# Designing a minibinder against a putative phage related protein

The target is a putative phage related protein from Selenomonas ruminantium.

Target sequence: MQYQNRWHREHRRVNLKPVHDRIRQLRLGLMLHSYIYYKLGKSIISDAKWDDRARELVRLQKKFPSVAKKVRFAKLYQDFDGSTGFHLAGEVDAAMIRKAHFLLAIEKEFSK

Starting binder sequence: SVEELFESFKKMSKEEKIKFLEEYADKVVRSGDKEKAKILIKLMIKYMGLEYEIVADELDDFLKNGGNLAKFFGNLIKILKKQYS

Modelled complex:
Amino acid sequence: MQYQNRWHREHRRVNLKPVHDRIRQLRLGLMLHSYIYYKLGKSIISDAKWDDRARELVRLQKKFPSVAKKVRFAKLYQDFDGSTGFHLAGEVDAAMIRKAHFLLAIEKEFSK
Amino acid sequence: SVEELFESFKKMSKEEKIKFLEEYADKVVRSGDKEKAKILIKLMIKYMGLEYEIVADELDDFLKNGGNLAKFFGNLIKILKKQYS
Repeated sequence: MQYQNRWHREHRRVNLKPVHDRIRQLRLGLMLHSYIYYKLGKSIISDAKWDDRARELVRLQKKFPSVAKKVRFAKLYQDFDGSTGFHLAGEVDAAMIRKAHFLLAIEKEFSK
Repeated sequence: SVEELFESFKKMSKEEKIKFLEEYADKVVRSGDKEKAKILIKLMIKYMGLEYEIVADELDDFLKNGGNLAKFFGNLIKILKKQYS
């Protein structure tokens, strides 16, 4: 005999997709900006903006640790404290290198 | 010229900027013009506060969706609308 109770399924759920998306975006961005800085010797955001994004990521990972464990790059960021991106620069793959160069090309459209 | 476009866009209200982006995006999607696509992304970054990491994230979805420009720009404009609401 199977028992299914419809009102037991009506859980109040906090929608965590925006948190999941933001953590992914911050992780991807910090890796790409770190690669551009340490491997290419260039920059498309200020040090202050990099620090702000790093602090935001640290806050979100602390507040939502279960989400942070499920988001892309979790192992790389498990001990991330926001102090440096040097170790992030070496972890980009070929696809991410292509994205870094695309972002640089977008930035060049503003150079003058 | 691109410079004239940027100066015109810069002076627009928030509502005018969104309408312009939607119209320009429609033209880019219909034509597939890669240079205009880059200009559109620059307008969003420079004058609408779109973050580079959001563009990079949407590029992953773009490749996953077989290069669907309509979805790419539709999603970016949706994000900008949400930031301005």

Every structure and every effect on binding described here comes from a computer prediction, and none has been measured.

## 1. What do I41L, K42H and D57Y do together?

Predicted binding is reduced, so the starting design remains the running best. In that design, binder I41 lies against target F102 and I106, while binder K42 reaches along target I106, E109 and F110 and hydrogen bonds to the E109 backbone. Binder D57 forms a salt bridge with target R24 and a hydrogen bond with target Q25.

Tyrosine cannot replace that charge pairing, which may be part of the cost. The variant has no reliable placement on the target, however, and no single mutation can be blamed.

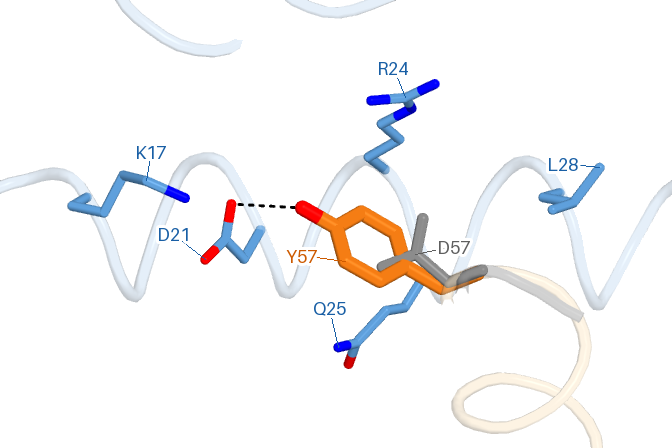
D57Y beside target K17, D21, R24, Q25 and L28, with the old side chain in gray, the new one in orange and target residues in blue. Dashes in these pictures mark polar contacts in a single prediction; the text goes by what most predictions agree on, which may be fewer bonds.

## 2. How does the binder fare with K42A and E53D?

The pair is predicted to be deleterious and is dropped. Alanine gives up the hydrogen bond from binder K42 to target E109. Binder E53 hydrogen bonds to target H33 and forms a salt bridge with target R53, and the shorter aspartate may struggle to reach them in this arrangement. The modelled complex is too uncertain to confirm either explanation.

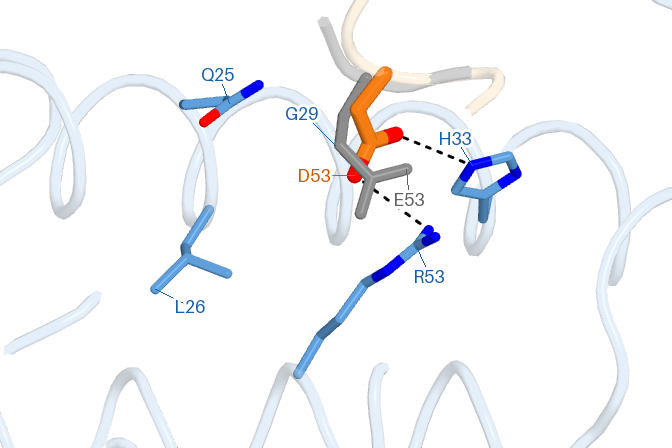
E53D in the binder, near target Q25, H33 and R53.

## 3. What comes of combining K42A, Y52M and A56V?

Predicted binding is improved, and all three mutations enter the running best. Binder A56 touched only target L28, whereas the larger valine also reaches target L32, K99 and L103. Binder M52 keeps the tyrosine's contacts with target I44 and L103 but loses H33, I45 and the hydrogen bond to E107. Binder A42 still rests on target E109 and F110.

Elsewhere, binder I45 gains target F110, binder E3 meets target K112, and binder E53 loses its hydrogen bond to target H33. Better nonpolar packing plausibly outweighs the lost hydrogen bonds, though the credit belongs to the combination.

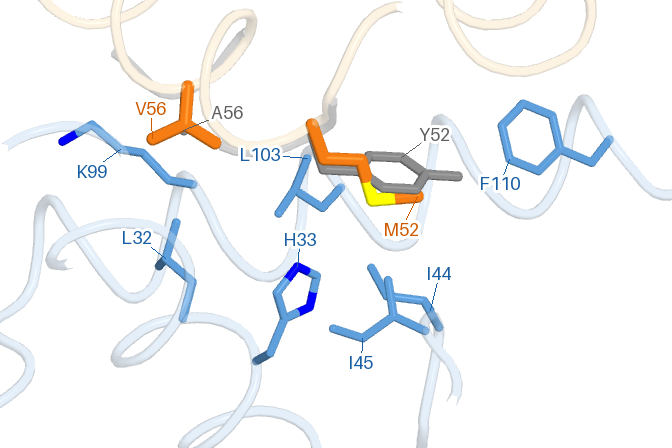
Y52M and A56V among target L32, H33, I44, K99 and L103.

## 4. What is the effect of M52A, E53D and I54V?

Predicted binding is greatly reduced, and the step 3 design stays. Alanine removes most of the side chain that binder M52 sets against target I44 and L103. Aspartate shortens the acid that pairs with target R53, while binder I54 only grazed target Q25. An emptied hydrophobic patch is a reasonable suspect, but the mutations come together and yield no dependable complex to inspect.

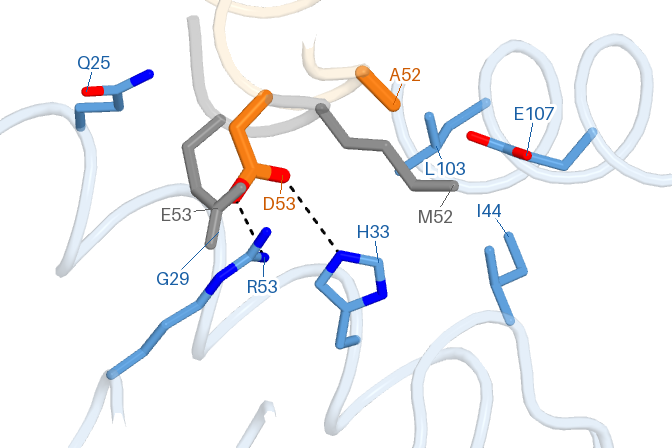
E53D and M52A with target H33, I44, R53 and L103.

## 5. How do I39V and D60I change the picture?

They are predicted to be strongly deleterious, and neither is kept. Binder D60 forms salt bridges with target R72 and K99, which isoleucine cannot do. Binder I39 has only a glancing contact with target E109, although trimming it could affect the binder's own packing. The variant finds no clear position on the target, so the cause remains open.

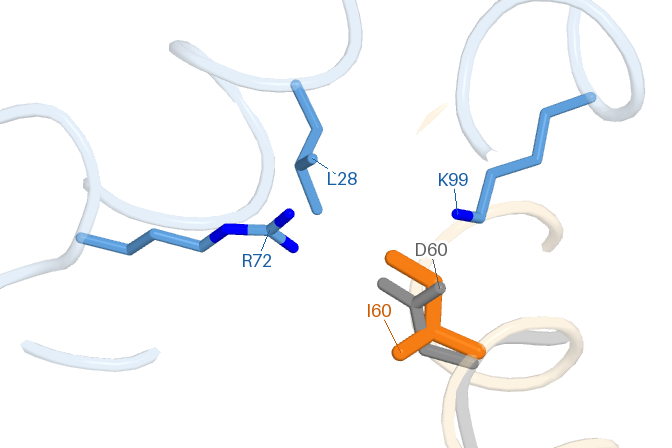
D60I near target L28, R72 and K99, with the variant laid onto the earlier design's pose.

## 6. What happens with E3D and E51K?

Predicted binding is sharply reduced, leaving the running best as it is. Binder E51, in a loop, forms salt bridges with target R22 and R53. Lysine would put a positive charge beside these arginines, and repulsion may be why no convincing complex emerges. Shortening binder E3, which touches target K112, could also contribute.

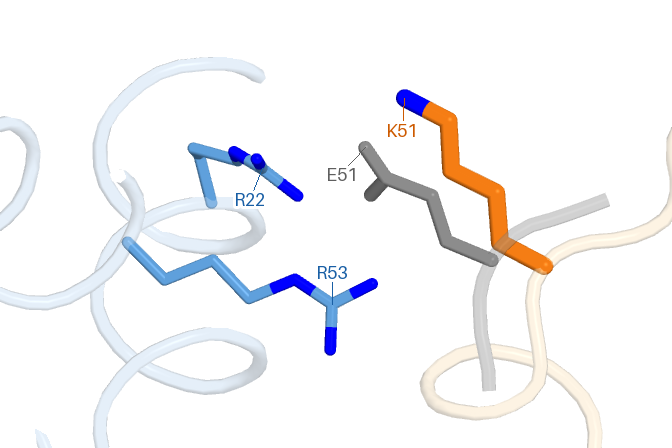
E51K in the binder, next to target R22 and R53.

## 7. Where do V2D and D57L leave the design?

This step is predicted to be highly deleterious and is discarded. Binder V2 just brushes target E109, so aspartate there could bring like charges together. Leucine at binder position 57 can make neither the salt bridge to target R24 nor the hydrogen bond to target Q25. As in step 1, the result fits a preference for an acid here, but the mutation is not isolated and the new contacts are uncertain.

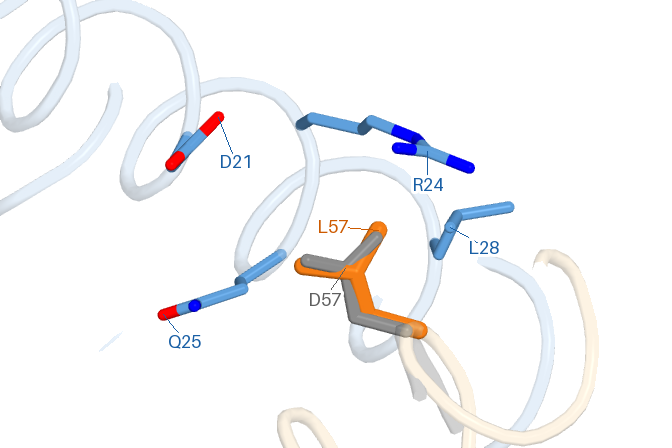
D57L with target D21, R24, Q25 and L28.

## 8. What do A42E, M52Y and V56M bring?

Predicted binding is much reduced, and the set is rejected. Glutamate replaces binder A42 beside target E109, where the acids may repel. Methionine may be too long for the space that binder V56 fills among target L28, L32, K99 and L103. Tyrosine at binder position 52, by target I44 and L103, was accommodated at the start, though with different neighbours. Without a trustworthy pose, these remain inferences.

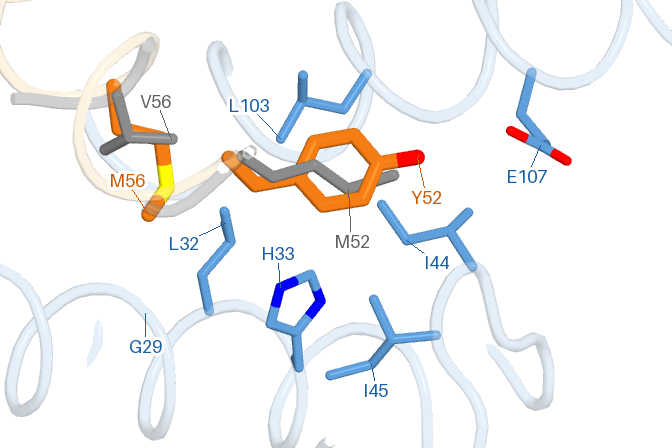
M52Y and V56M near target L32, H33, I44, L103 and E107.

## 9. What does D60F do alone?

It is predicted to be deleterious, so the step 3 design still leads. The salt bridges from binder D60 to target R72 and K99 give way to phenylalanine packing against target R98, K99 and F102, and the binder shifts. Binder I41 gains target F110 and binder E53 regains its hydrogen bond to target H33, but binder K38 leaves target I106. In this pose, the new contacts apparently do not repay what is lost.

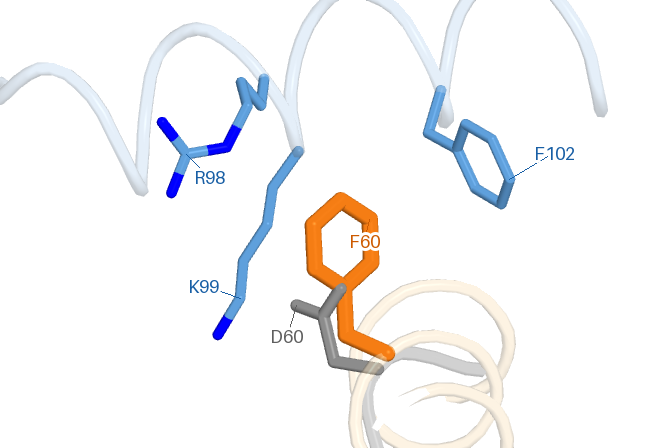
D60F beside target R98, K99 and F102, with the old binder laid onto the new pose.

## 10. How do A42E, E53K and V56M play out?

Predicted binding is heavily reduced, and none is carried forward. A42E and V56M repeat the risks of step 8: an acid near target E109 and extra length near target L32 and L103. E53K also replaces the binder's salt bridge to target R53 with a likely repulsion. Any of these could explain why the binder cannot be placed with confidence.

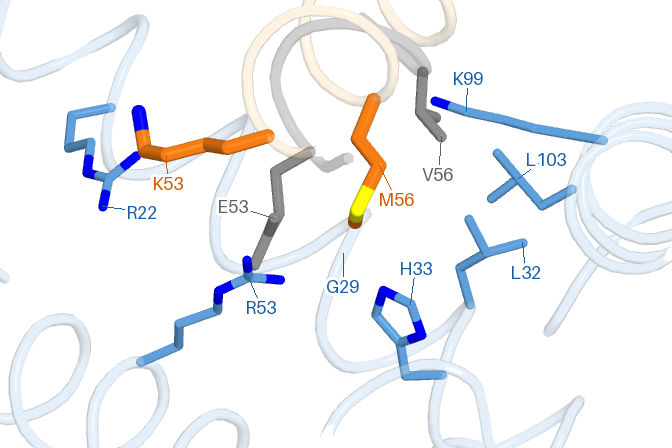
V56M and E53K with target R22, L32, H33, R53 and L103.

## 11. What follows from A42V and I54T?

Together they are predicted to be strongly deleterious, and the running best stands. A branched valine may crowd the spot where binder A42 meets target E109 and F110. Binder I54 hardly meets target Q25, but a polar threonine could unsettle its helix. No reliable complex results, and the old contacts do not clearly explain so large a loss.

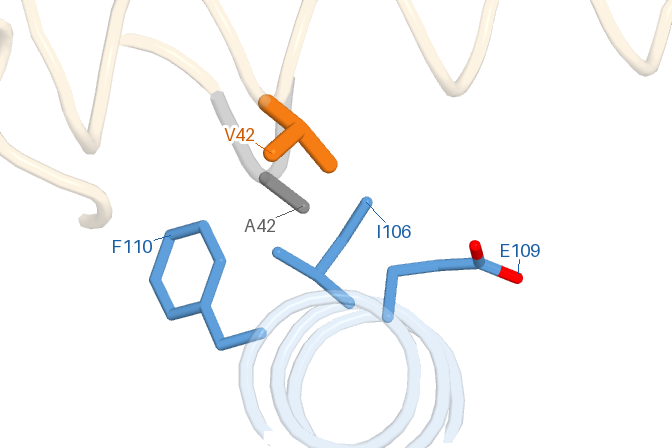
A42V next to target I106, E109 and F110.

## 12. What if D60F is paired with L63K?

Predicted binding is improved, and both mutations join the running best. The binder shifts, and its F60 now settles among target L28, L32, M96 and K99, with a backbone hydrogen bond to target R24. This largely nonpolar patch suits an aromatic ring and may compensate for the aspartate's lost salt bridges. Binder K38 gains target F102 and A105, binder K46 hydrogen bonds to the backbone of target K112, and binder E51 parts from target R22.

Binder L63 had no lasting target contact, and K63 only skims target A95 and K99. Yet L63K is all that separates this variant from step 9, so it may help by favoring a pose in which the ring fits better.

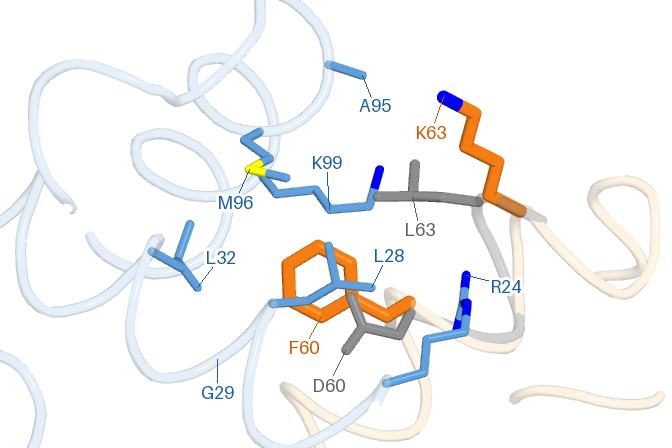
D60F and L63K among target R24, L28, L32, A95, M96 and K99, with the old binder laid onto the new pose.

## 13. How does the design respond to F62L?

The mutation is predicted to be beneficial and is kept. Binder position 62 lies on the same helix as F60, but neither phenylalanine nor leucine there holds a contact with the target. The contacts therefore do not explain the gain, which might come from packing within the binder.

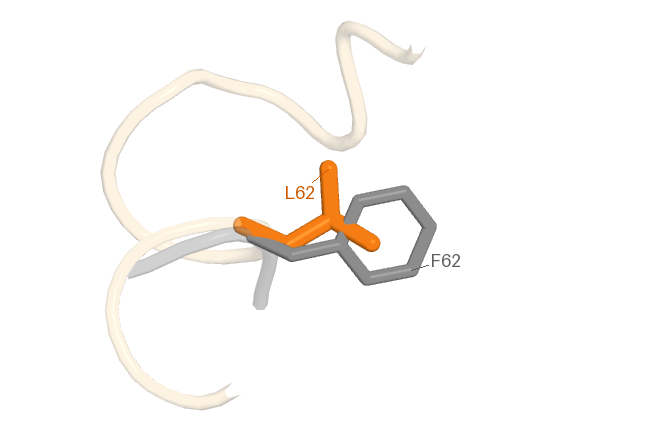
F62L in the binder, with no target residue close enough to be drawn.

## 14. What is the result of L43M?

Predicted binding is essentially unchanged, so the running best retains L43. Neither side chain at this position in the binder's third helix steadily engages the target, and both are nonpolar and similar in size. Binder L59 loses its contact with target K99, at no evident cost.

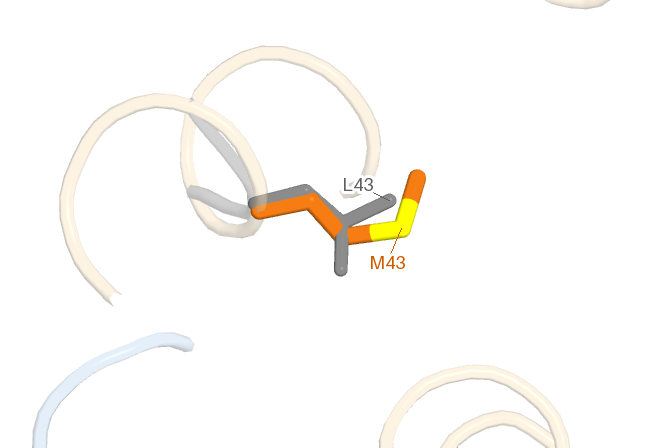
L43M in the binder, with no target residue near enough to show.

## 15. What do E51G and L59A do as a pair?

Predicted binding is greatly reduced, and the step 13 design stays. Binder E51 now forms a salt bridge with target K49, and glycine removes that charge while making the loop more flexible. Binder L59 lies against target K99, F102 and L103, a surface that alanine would probably leave poorly covered. The variant has no credible pose, and the two losses cannot be separated.

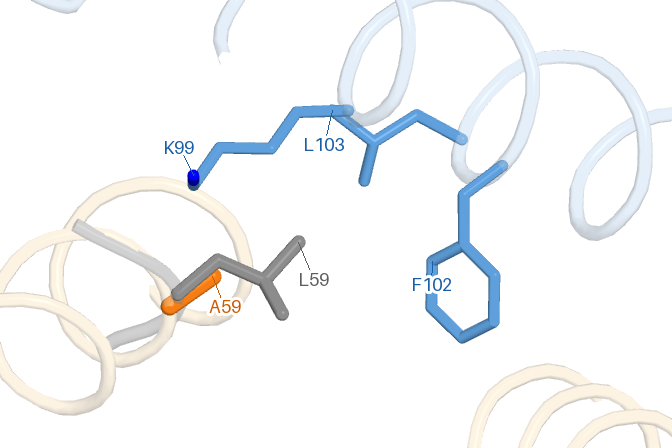
L59A by target K99, F102 and L103, with the variant laid onto the earlier design's pose.

## 16. How do R30K and Y84N affect the design?

They are predicted to be beneficial, and both are carried forward. The positions sit in the binder's second and fifth helices, with no consistent target contact before or after. One mutation keeps a positive charge, and the other trades an aromatic ring for a small amide. The interface offers no explanation, and neither can be credited alone.

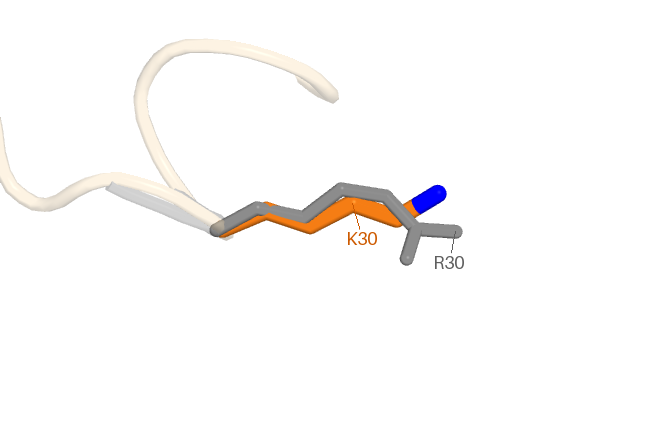
R30K in the binder, with no target residue within drawing range.

## 17. What does E53D do by itself?

Predicted binding is improved, giving a new running best. Binder E53 touched target H33, I45, K49 and R53, with a hydrogen bond to H33 and a salt bridge to R53. Aspartate gives up target H33 and I45 but forms salt bridges with both K49 and R53, while binder V56 picks up target H33.

The shorter acid seems well placed between these basic residues. In steps 2 and 4 it came with other mutations and before the pose shifted, and either difference could account for the contrast.

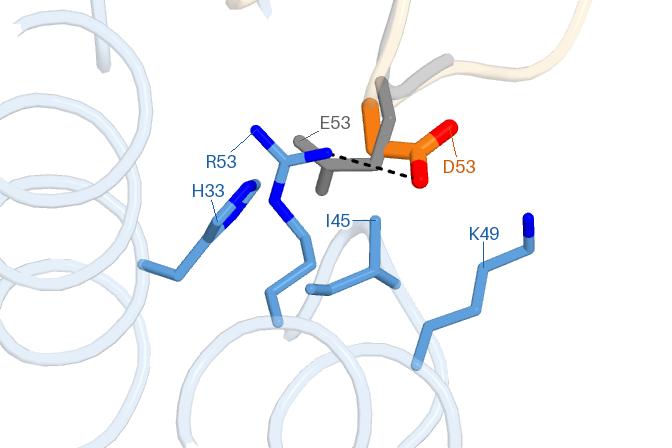
E53D among target H33, I45, K49 and R53.

## Which design comes out best?

The step 17 design is best overall, with a confidently modelled interface and predicted binding greatly improved over the start. It carries R30K, K42A, Y52M, E53D, A56V, D60F, F62L, L63K and Y84N.

Final binder sequence: SVEELFESFKKMSKEEKIKFLEEYADKVVKSGDKEKAKILIALMIKYMGLEMDIVVDELFDLKKNGGNLAKFFGNLIKILKKQNS

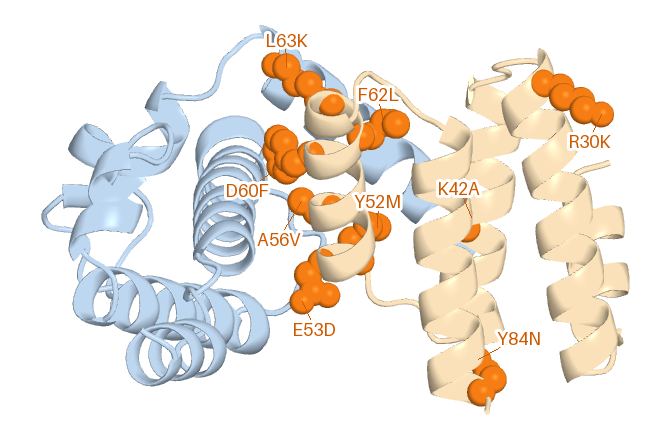
The whole final complex, with the target in pale blue, the binder in pale orange and the side chains that differ from the start as orange spheres.

## What does this target want from a binder?

The predictions favor a nonpolar face built from the binder's third and fourth helices. Binder I41, a small A42 and I45, flanked by K38 and K46, cover target F102, I106 and F110. A flexible M52, a compact V56 and L59 on the binder cover target L32, I44 and L103. An aromatic ring at binder position 60 suits target L28, L32 and M96, but is favored only alongside L63K.

Along the edge, the predictions favor acids facing basic residues: binder E51 with target K49, binder D53 with target K49 and R53, binder D57 with target R22 and R53, and binder D61 with target R24.

They argue against lysine at binder position 51 or 53, removing the acid at 57, cutting 52 or 59 to alanine, methionine at 56, and glutamate or valine at 42. Each of these was tried only with other mutations, so the individual warnings are tentative.